Side-chain preferences of a minibinder against a helix-turn-helix transcriptional regulator

The starting design is a helical minibinder of 93 residues, directed against a helix-turn-helix transcriptional regulator from Mycobacteriales. The target sequence may represent one domain of that protein.

Target: MSPADEPKHALNATLATFGARLRARRIELGLSQEAAAVRCGVHSSYFARAERGQRSSRIETVMRLADGLDTTPGDLLNGLPFDT

Starting design: MPTLEERYQALIDRVERKRAAASRSSRRGRRNRRRYAEAIERLRRIQRLINASPRARRLIRVLLIVVEEILDGGQPPAVLLAQVRWLEARLAR

Predicted complex (target, then binder):
């Protein structure tokens, strides 16, 4: 585990929050990461990384994620923090 | 094994400790303190809904999972507050 056995970190607060929303929706629906990825039309490794805040999704991918998780892009994007 | 109610209160207590530990003298610390305070306020509002319906209990379980992971991962209070706001809004729908 890296670095020095510390937990994996999201790239930034924006992506951490977005990923937490994906995870919350997935758990609410009772889906595994693999099942959620299939519904969203993305690879399961992509979905898992996105949940951890380690992927910055393109707009089209955000739309696919929202659709597969039975929500809207606005629900996933509204109020995301942007910290510098 | 803790009940949902006990686990929820432990979460609130944990966020209260984060607020208390934030610096009162620095601009960043005062901002973080305000964010934790708002998160606590919202968590207490959500707490009153814990027995309102099966749907409310399901969403509160999801809230606990995600927020515990946020705190365990050392994420900044902006991430915590955004998710608490988001889940509160979903409970209102």
């Amino acid at each position: 585990m890296s670095p020095a056995d510390e937990p994996k970190h999201a790239l930034n607060a924006t992506l951490a929050t977005f990923g937490a929303r994906l995870r919350a929706r997935r758990i609410e629906l009772g889906l595994s990461q693999e099942a959620a990825a299939v519904r969203c039309g993305v690879h399961s490794s992509y979905f898992a990384r996105a949940e951890r805040g380690q992927r910055s999704s393109r707009i089209e991918t955000v739309m696919r994620l929202a659709d597969g998780l039975d929500t809207t892009p606005g629900d996933l994007l509204n109020g995301l923090p942007f910290d510098t | 094994m803790p009940t949902l109610e006990e686990r929820y209160q432990a979460l609130i207590d944990r966020v209260e400790r984060k607020r208390a530990a934030a610096s009162r003298s620095s601009r960043r610390g005062r901002r973080n303190r305000r964010r934790y305070a708002e998160a606590i306020e919202r968590l207490r509002r959500i707490q009153r809904l814990i027995n309102a319906s099966p749907r409310a209990r399901r969403l509160i379980r999801v809230l606990l999972i995600v927020v515990e992971e946020i705190l365990d991962g050392g994420q900044p209070p902006a991430v915590l507050l955004a998710q608490v706001r988001w889940l509160e809004a979903r409970l209102a729908r």

The binder presents its third and fourth helices to the target. From helix 3, Leu59, Val62, Ile65 and Val66 cover target Ala20, Ala24, Ile27 and Glu28, while Glu69 pairs with target Arg23. From helix 4, Val79 and Gln83 lie along the same target helix, and Trp86 rests against target Arg21, Ala24, Arg25 and Asp75. Near the binder's C-terminus, Arg90 and Arg93 form salt bridges to target Glu28 and Asp75, respectively.

All structures and effects on binding described here are computed from modelled interfaces, not measured. Each mutant is compared with the best design so far, called the template. Swaps always refer to binder residues.

(1) Arg90Tyr replaces a helix 4 arginine that pairs with target Glu28 but also lies near the like charge of target Arg25. Predicted binding is greatly reduced, and the model cannot place the mutant with confidence. The salt bridge probably matters more than the neighbouring repulsion.

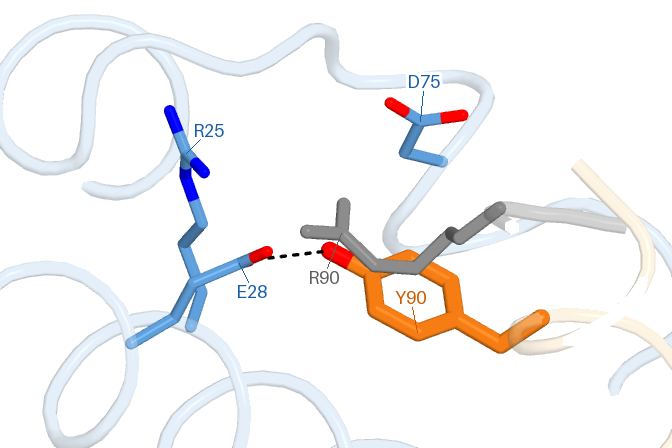
Arg90Tyr beside target Arg25, Glu28 and Asp75, with the old side chain in gray, the new one in orange and target residues in blue. Only one of the repeated predictions is pictured each time, with dashes for its possible hydrogen bonds; a bond that most other predictions lack is treated as absent in the text.

(2) Val62Ile, Glu69Ala and Ala78Pro are made together. Val62 sits on target Ala24 and Glu28, Glu69 pairs with target Arg23, and Ala78 grazes target Pro81. The mutant comes out far behind in the prediction, with no reliable pose. Losing the salt bridge or straining helix 4 with proline could be responsible, but the swaps cannot be separated.

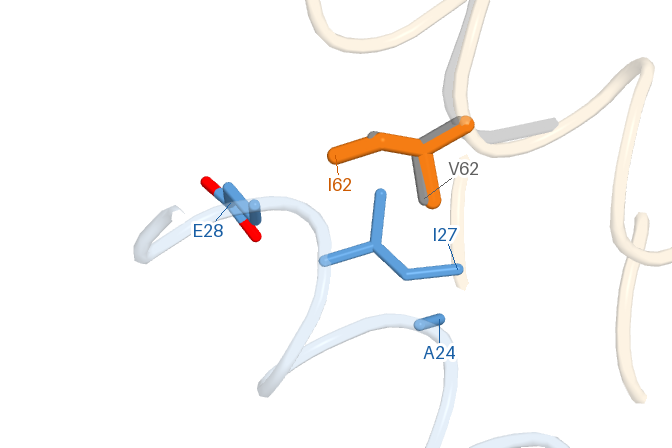
Val62Ile near target Ala24, Ile27 and Glu28, with the mutant laid onto the template's pose.

(3) Val66Ile enlarges a residue covering target Ala20 and Ala24, while Ala78Ser and Ala82Leu alter helix 4. There, Ala78 brushes target Pro81, and Ala82 lightly touches target Thr17, Arg21, Gly79 and Pro81. By the model, this mutant is much less likely to bind. Its pose shifts: Ile66 retains only Ala20, Ser78 has no stable contact, and Leu82 just reaches Gly79. Binder Leu59, Gln83 and Trp86 also lose contacts, suggesting that added bulk displaces the helices.

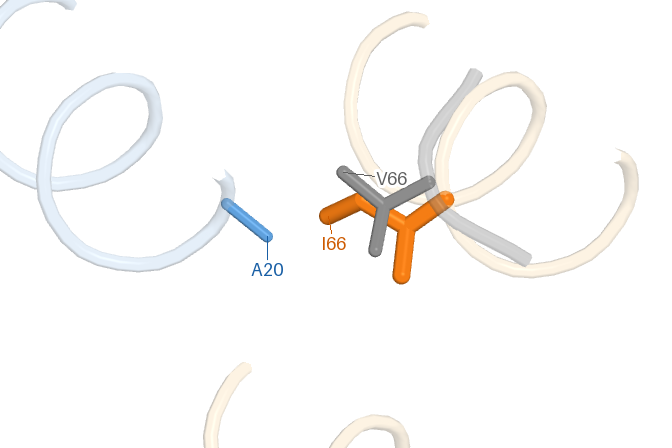
Val66Ile beside target Ala20, with the old binder laid onto the new pose.

(4) Ile65Val and Val66Ile change the residues over target Ile27 and over Ala20 and Ala24. They accompany Gln83Asp, at a glutamine that lies on target Thr17 and Ala20 and hydrogen-bonds to Arg21. The mutant is predicted to bind far worse and has no dependable placement. A short, charged aspartate may cover this partly nonpolar patch poorly, although the helix 3 swaps could also contribute.

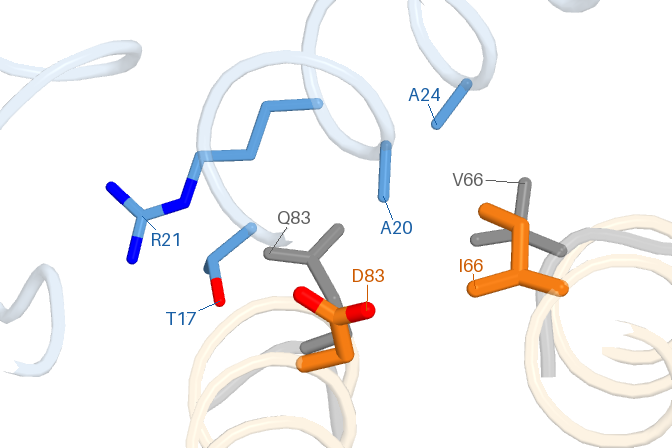
Gln83Asp and Val66Ile with target Thr17, Ala20, Arg21 and Ala24.

(5) Glu69Trp, Ile70Trp and Arg90Tyr put aromatic rings in place of the partners of target Arg23 and Glu28, and of an isoleucine that skims target Ala20. Predicted binding is sharply reduced, and the pose is uncertain. Since Arg90Tyr alone already has a large effect, little can be learned about the tryptophans.

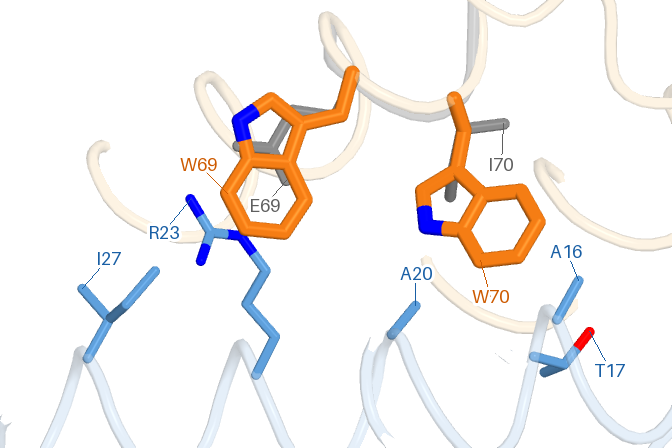
Glu69Trp and Ile70Trp near target Ala16, Thr17, Ala20, Arg23 and Ile27, with the mutant laid onto the template's pose.

(6) Ile65Trp enlarges the helix 3 residue resting on target Ile27. The mutant falls well behind the template in the prediction. Trp65 keeps Ile27 and also reaches target Arg23, so the contacts do not explain the loss. Touching more of the target need not mean fitting it better.

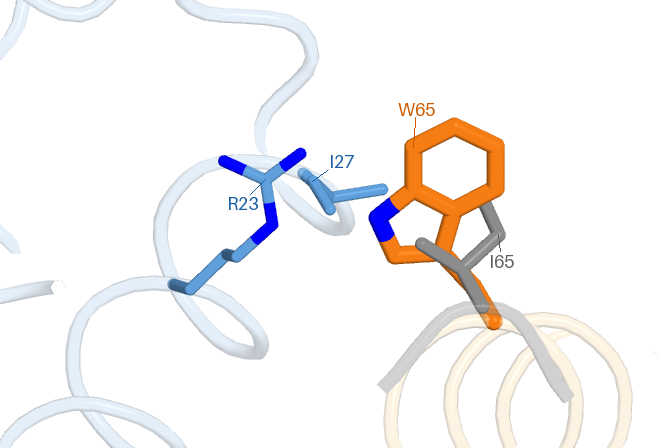
Ile65Trp beside target Arg23 and Ile27.

(7) Leu59Arg, Ile65Tyr and Val79Trp replace aliphatic residues that meet, in order, target Glu28, Ile27, and the pair Ala13 and Ala16. The model finds binding much less likely and settles on no clear pose. A ring at 65 may be unwelcome, as in mutant 6, but all three swaps add bulk and none is isolated.

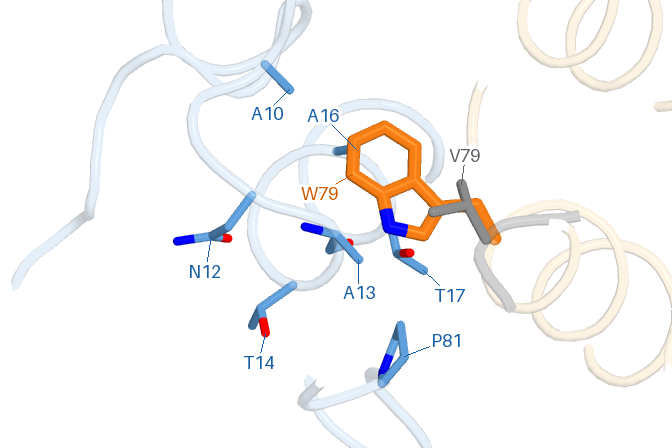
Val79Trp near target Ala13, Ala16 and their neighbours, with the mutant laid onto the template's pose.

(8) Glu69Gln, Arg90Gln and Arg93Tyr neutralise the partners of target Arg23, Glu28 and Asp75. Predicted binding is greatly reduced, with no trustworthy pose. Glutamine and tyrosine can hydrogen-bond but cannot form salt bridges, so the charge pairing probably matters, at least collectively.

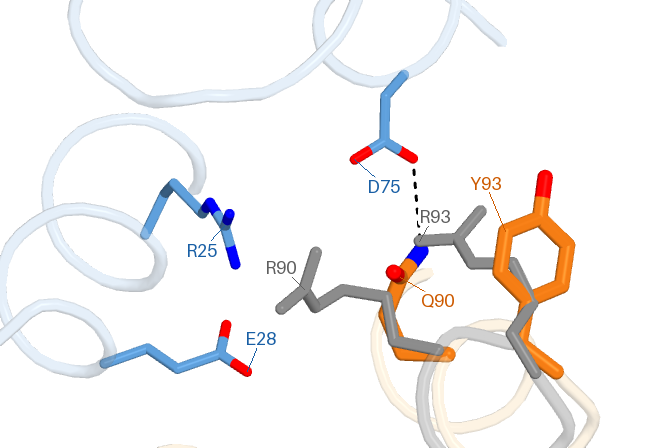
Arg90Gln and Arg93Tyr with target Arg25, Glu28 and Asp75.

(9) Ile65Trp and Val66Ile return, over target Ile27, Ala20 and Ala24, together with Val79Arg over target Ala13 and Ala16. This combination is predicted to bind much worse, and its position is unresolved. Trp65 alone could account for the loss, although alanines also offer an arginine no charge partner.

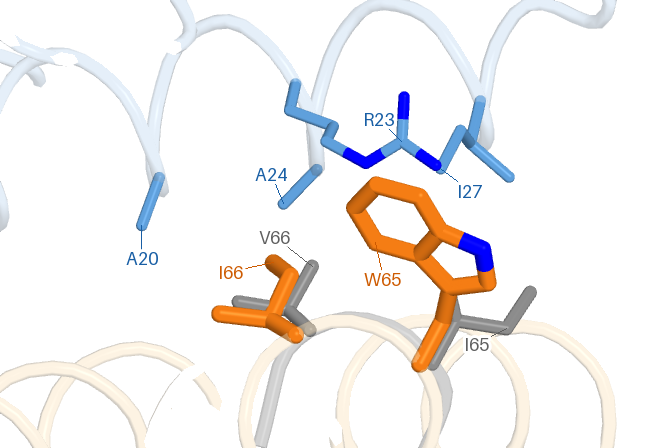
Ile65Trp and Val66Ile near target Ala20, Arg23, Ala24 and Ile27, with the mutant laid onto the template's pose.

(10) Ala82Thr adds a small branch where helix 4 passes close to target Thr17, Arg21, Gly79 and Pro81. The mutant lands far behind in the prediction. Thr82 presses on Thr17 and Pro81, and binder Gln83 gains packing against Arg21, but binder Trp86 loses target Arg25. That loss also accompanies Leu82 in mutant 3, suggesting that anything larger than alanine here disturbs the seating of the tryptophan.

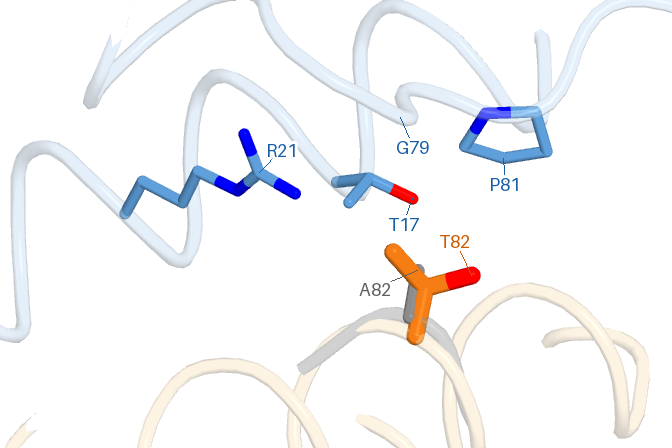
Ala82Thr among target Thr17, Arg21, Gly79 and Pro81.

(11) Gln83Met removes the amide from the residue that lies on target Thr17 and Ala20 and hydrogen-bonds to Arg21. Predicted binding is improved, and this mutant becomes the template. Met83 keeps Thr17 and Ala20 and now packs against Arg21. A flexible nonpolar chain seems to suit this patch, which includes the hydrocarbon stem of the arginine, well enough to repay the lost hydrogen bond.

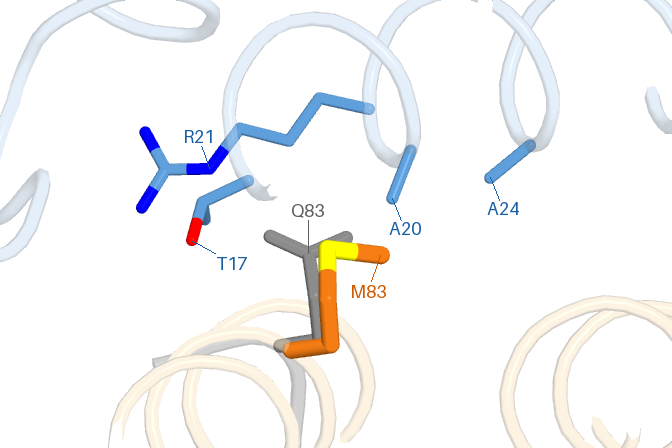
Gln83Met with target Thr17, Ala20, Arg21 and Ala24.

(12) Gly73Arg and Ala92Arg change positions with no stable target contact, while Ala78Val changes a residue that, in this template, rests on target Thr84. The mutant comes out ahead in the prediction, and all three swaps are carried forward. Val78 sits on target Pro81, Arg73 grazes target His9 and Arg52, and Arg92 makes no lasting contact. Binder Arg90 no longer packs against target Arg25. Nonpolar contact with the proline or a steadier helix 3 without glycine may help, but neither is tested alone.

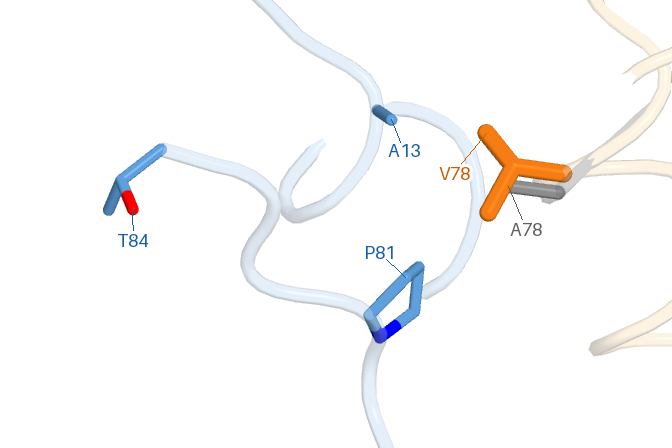
Ala78Val with target Ala13, Pro81 and Thr84.

(13) Val79Tyr places a ring where valine meets target Ala13 and Ala16. By the model, the mutant is far less likely to bind. Tyr79 keeps both alanines and binder Ala82 gains target Thr17, but binder Leu59, Met83 and Trp86 lose target Glu28, Thr17 and Arg25, respectively. The ring may act as a wedge against this shallow surface, a reading consistent with the earlier mutants carrying Trp79 and Arg79.

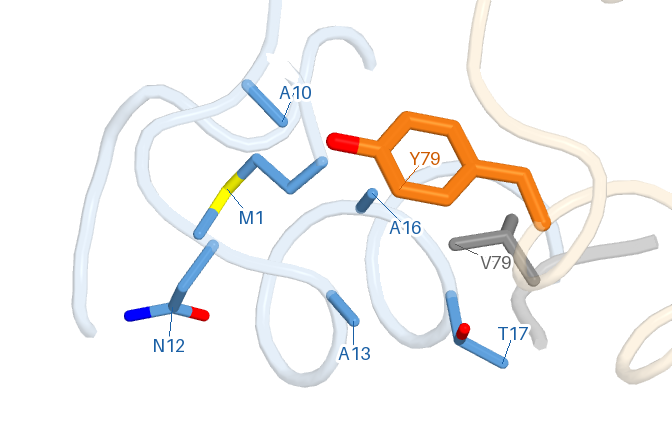
Val79Tyr near target Ala13, Ala16 and Thr17.

(14) Val67Leu and Leu87Phe alter helical residues without regular target contact, and Gln75Asp changes a loop residue that brushes target Ala16. The mutant is predicted to bind better and becomes the template. Leu67 still has no steady contact, binder Asp75 still brushes Ala16, and Phe87 just reaches target Ala24. Binder Arg90 loses a salt bridge to target Asp75 that is present in the preceding template. These contacts do not account for the gain, which might arise within the binder itself.

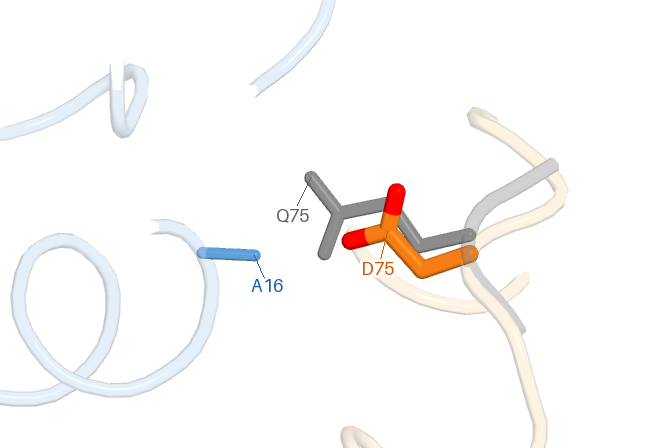
Gln75Asp beside target Ala16.

(15) Arg90Tyr is repeated on the new template, where the arginine still pairs with target Glu28 close to Arg25. Predicted binding is reduced, though less severely than in mutant 1. Tyr90 hydrogen-bonds to both residues and packs against Glu28, while binder Val66 gains contact with target Ala20. These neutral interactions apparently do not replace the charge pair.

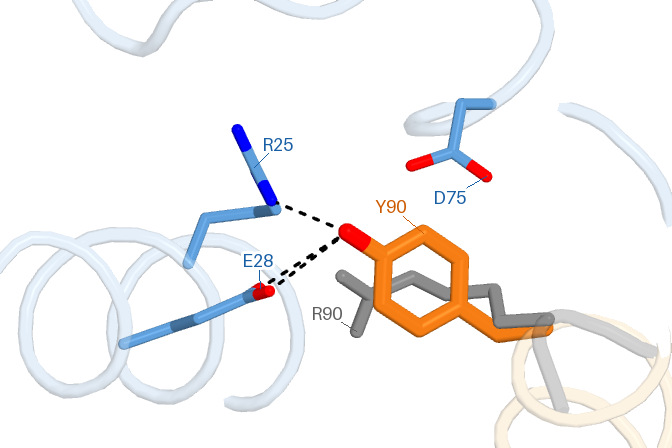
Arg90Tyr with target Arg25, Glu28 and Asp75.

(16) Arg73His and Phe87Tyr change residues lightly touching target His9 and Ala24, and Arg90His replaces the partner of target Glu28. The prediction puts this mutant behind the template. Tyr87 and His90 both hydrogen-bond to Glu28, and His73 skims target Lys8 and His9. Binder Val66 gains target Ala20, but Trp86 loses Ala24. The missing salt bridge is again a plausible cause, though the other swaps may contribute.

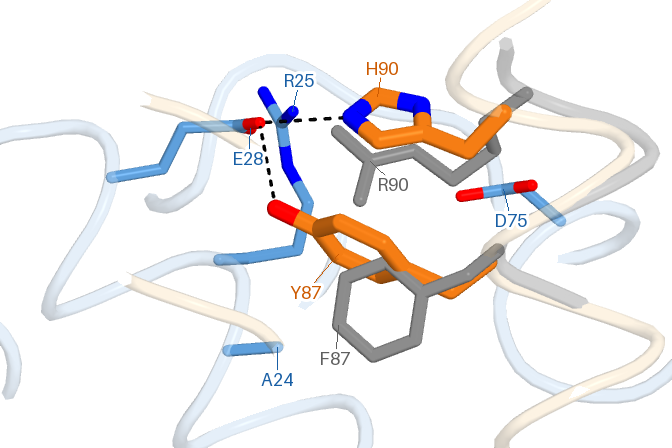
Arg90His and Phe87Tyr with target Ala24, Arg25, Glu28 and Asp75.

The best design overall is mutant 14, which carries Val67Leu, Gly73Arg, Gln75Asp, Ala78Val, Gln83Met, Leu87Phe and Ala92Arg. It is predicted to bind far better than the starting design, and its interface is modelled with confidence.

Final design: MPTLEERYQALIDRVERKRAAASRSSRRGRRNRRRYAEAIERLRRIQRLINASPRARRLIRVLLIVLEEILDRGDPPVVLLAMVRWFEARLRR

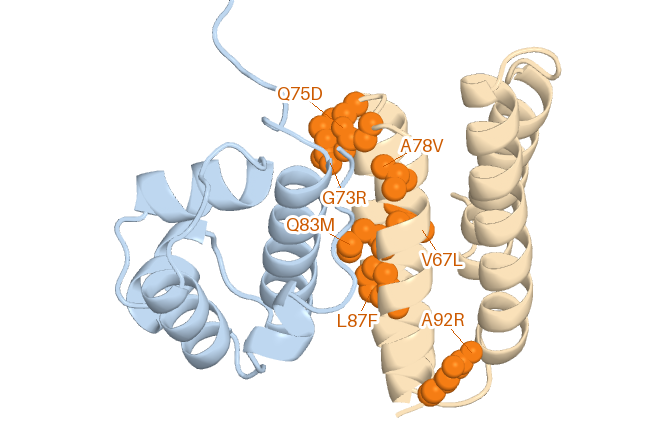
The final complex, with the target in pale blue, the binder in pale orange and side chains that differ from the start as orange spheres.

Against this target, the predictions favor a close nonpolar fit along the alanine-rich helix, flanked by complementary charges. Binder positions 59, 62, 65, 66 and 79 provide that fit with modest aliphatic side chains. Ala82 and Val78 meet target Pro81, and position 82 appears to need a very small residue. At 83, methionine is preferred to glutamine over target Thr17, Ala20 and Arg21, the only gain traced to a single swap. Trp86, never varied, spans target Arg21, Ala24 and Arg25 and hydrogen-bonds to target Asp75, including its backbone.

The predictions also favor keeping Arg90 opposite target Glu28 and, on less direct evidence, Glu69 opposite target Arg23. They disfavor aromatic rings at 65 and 79, extra bulk at 82, and exchanging the salt bridge at 90 for neutral hydrogen bonds, even when such swaps add contacts.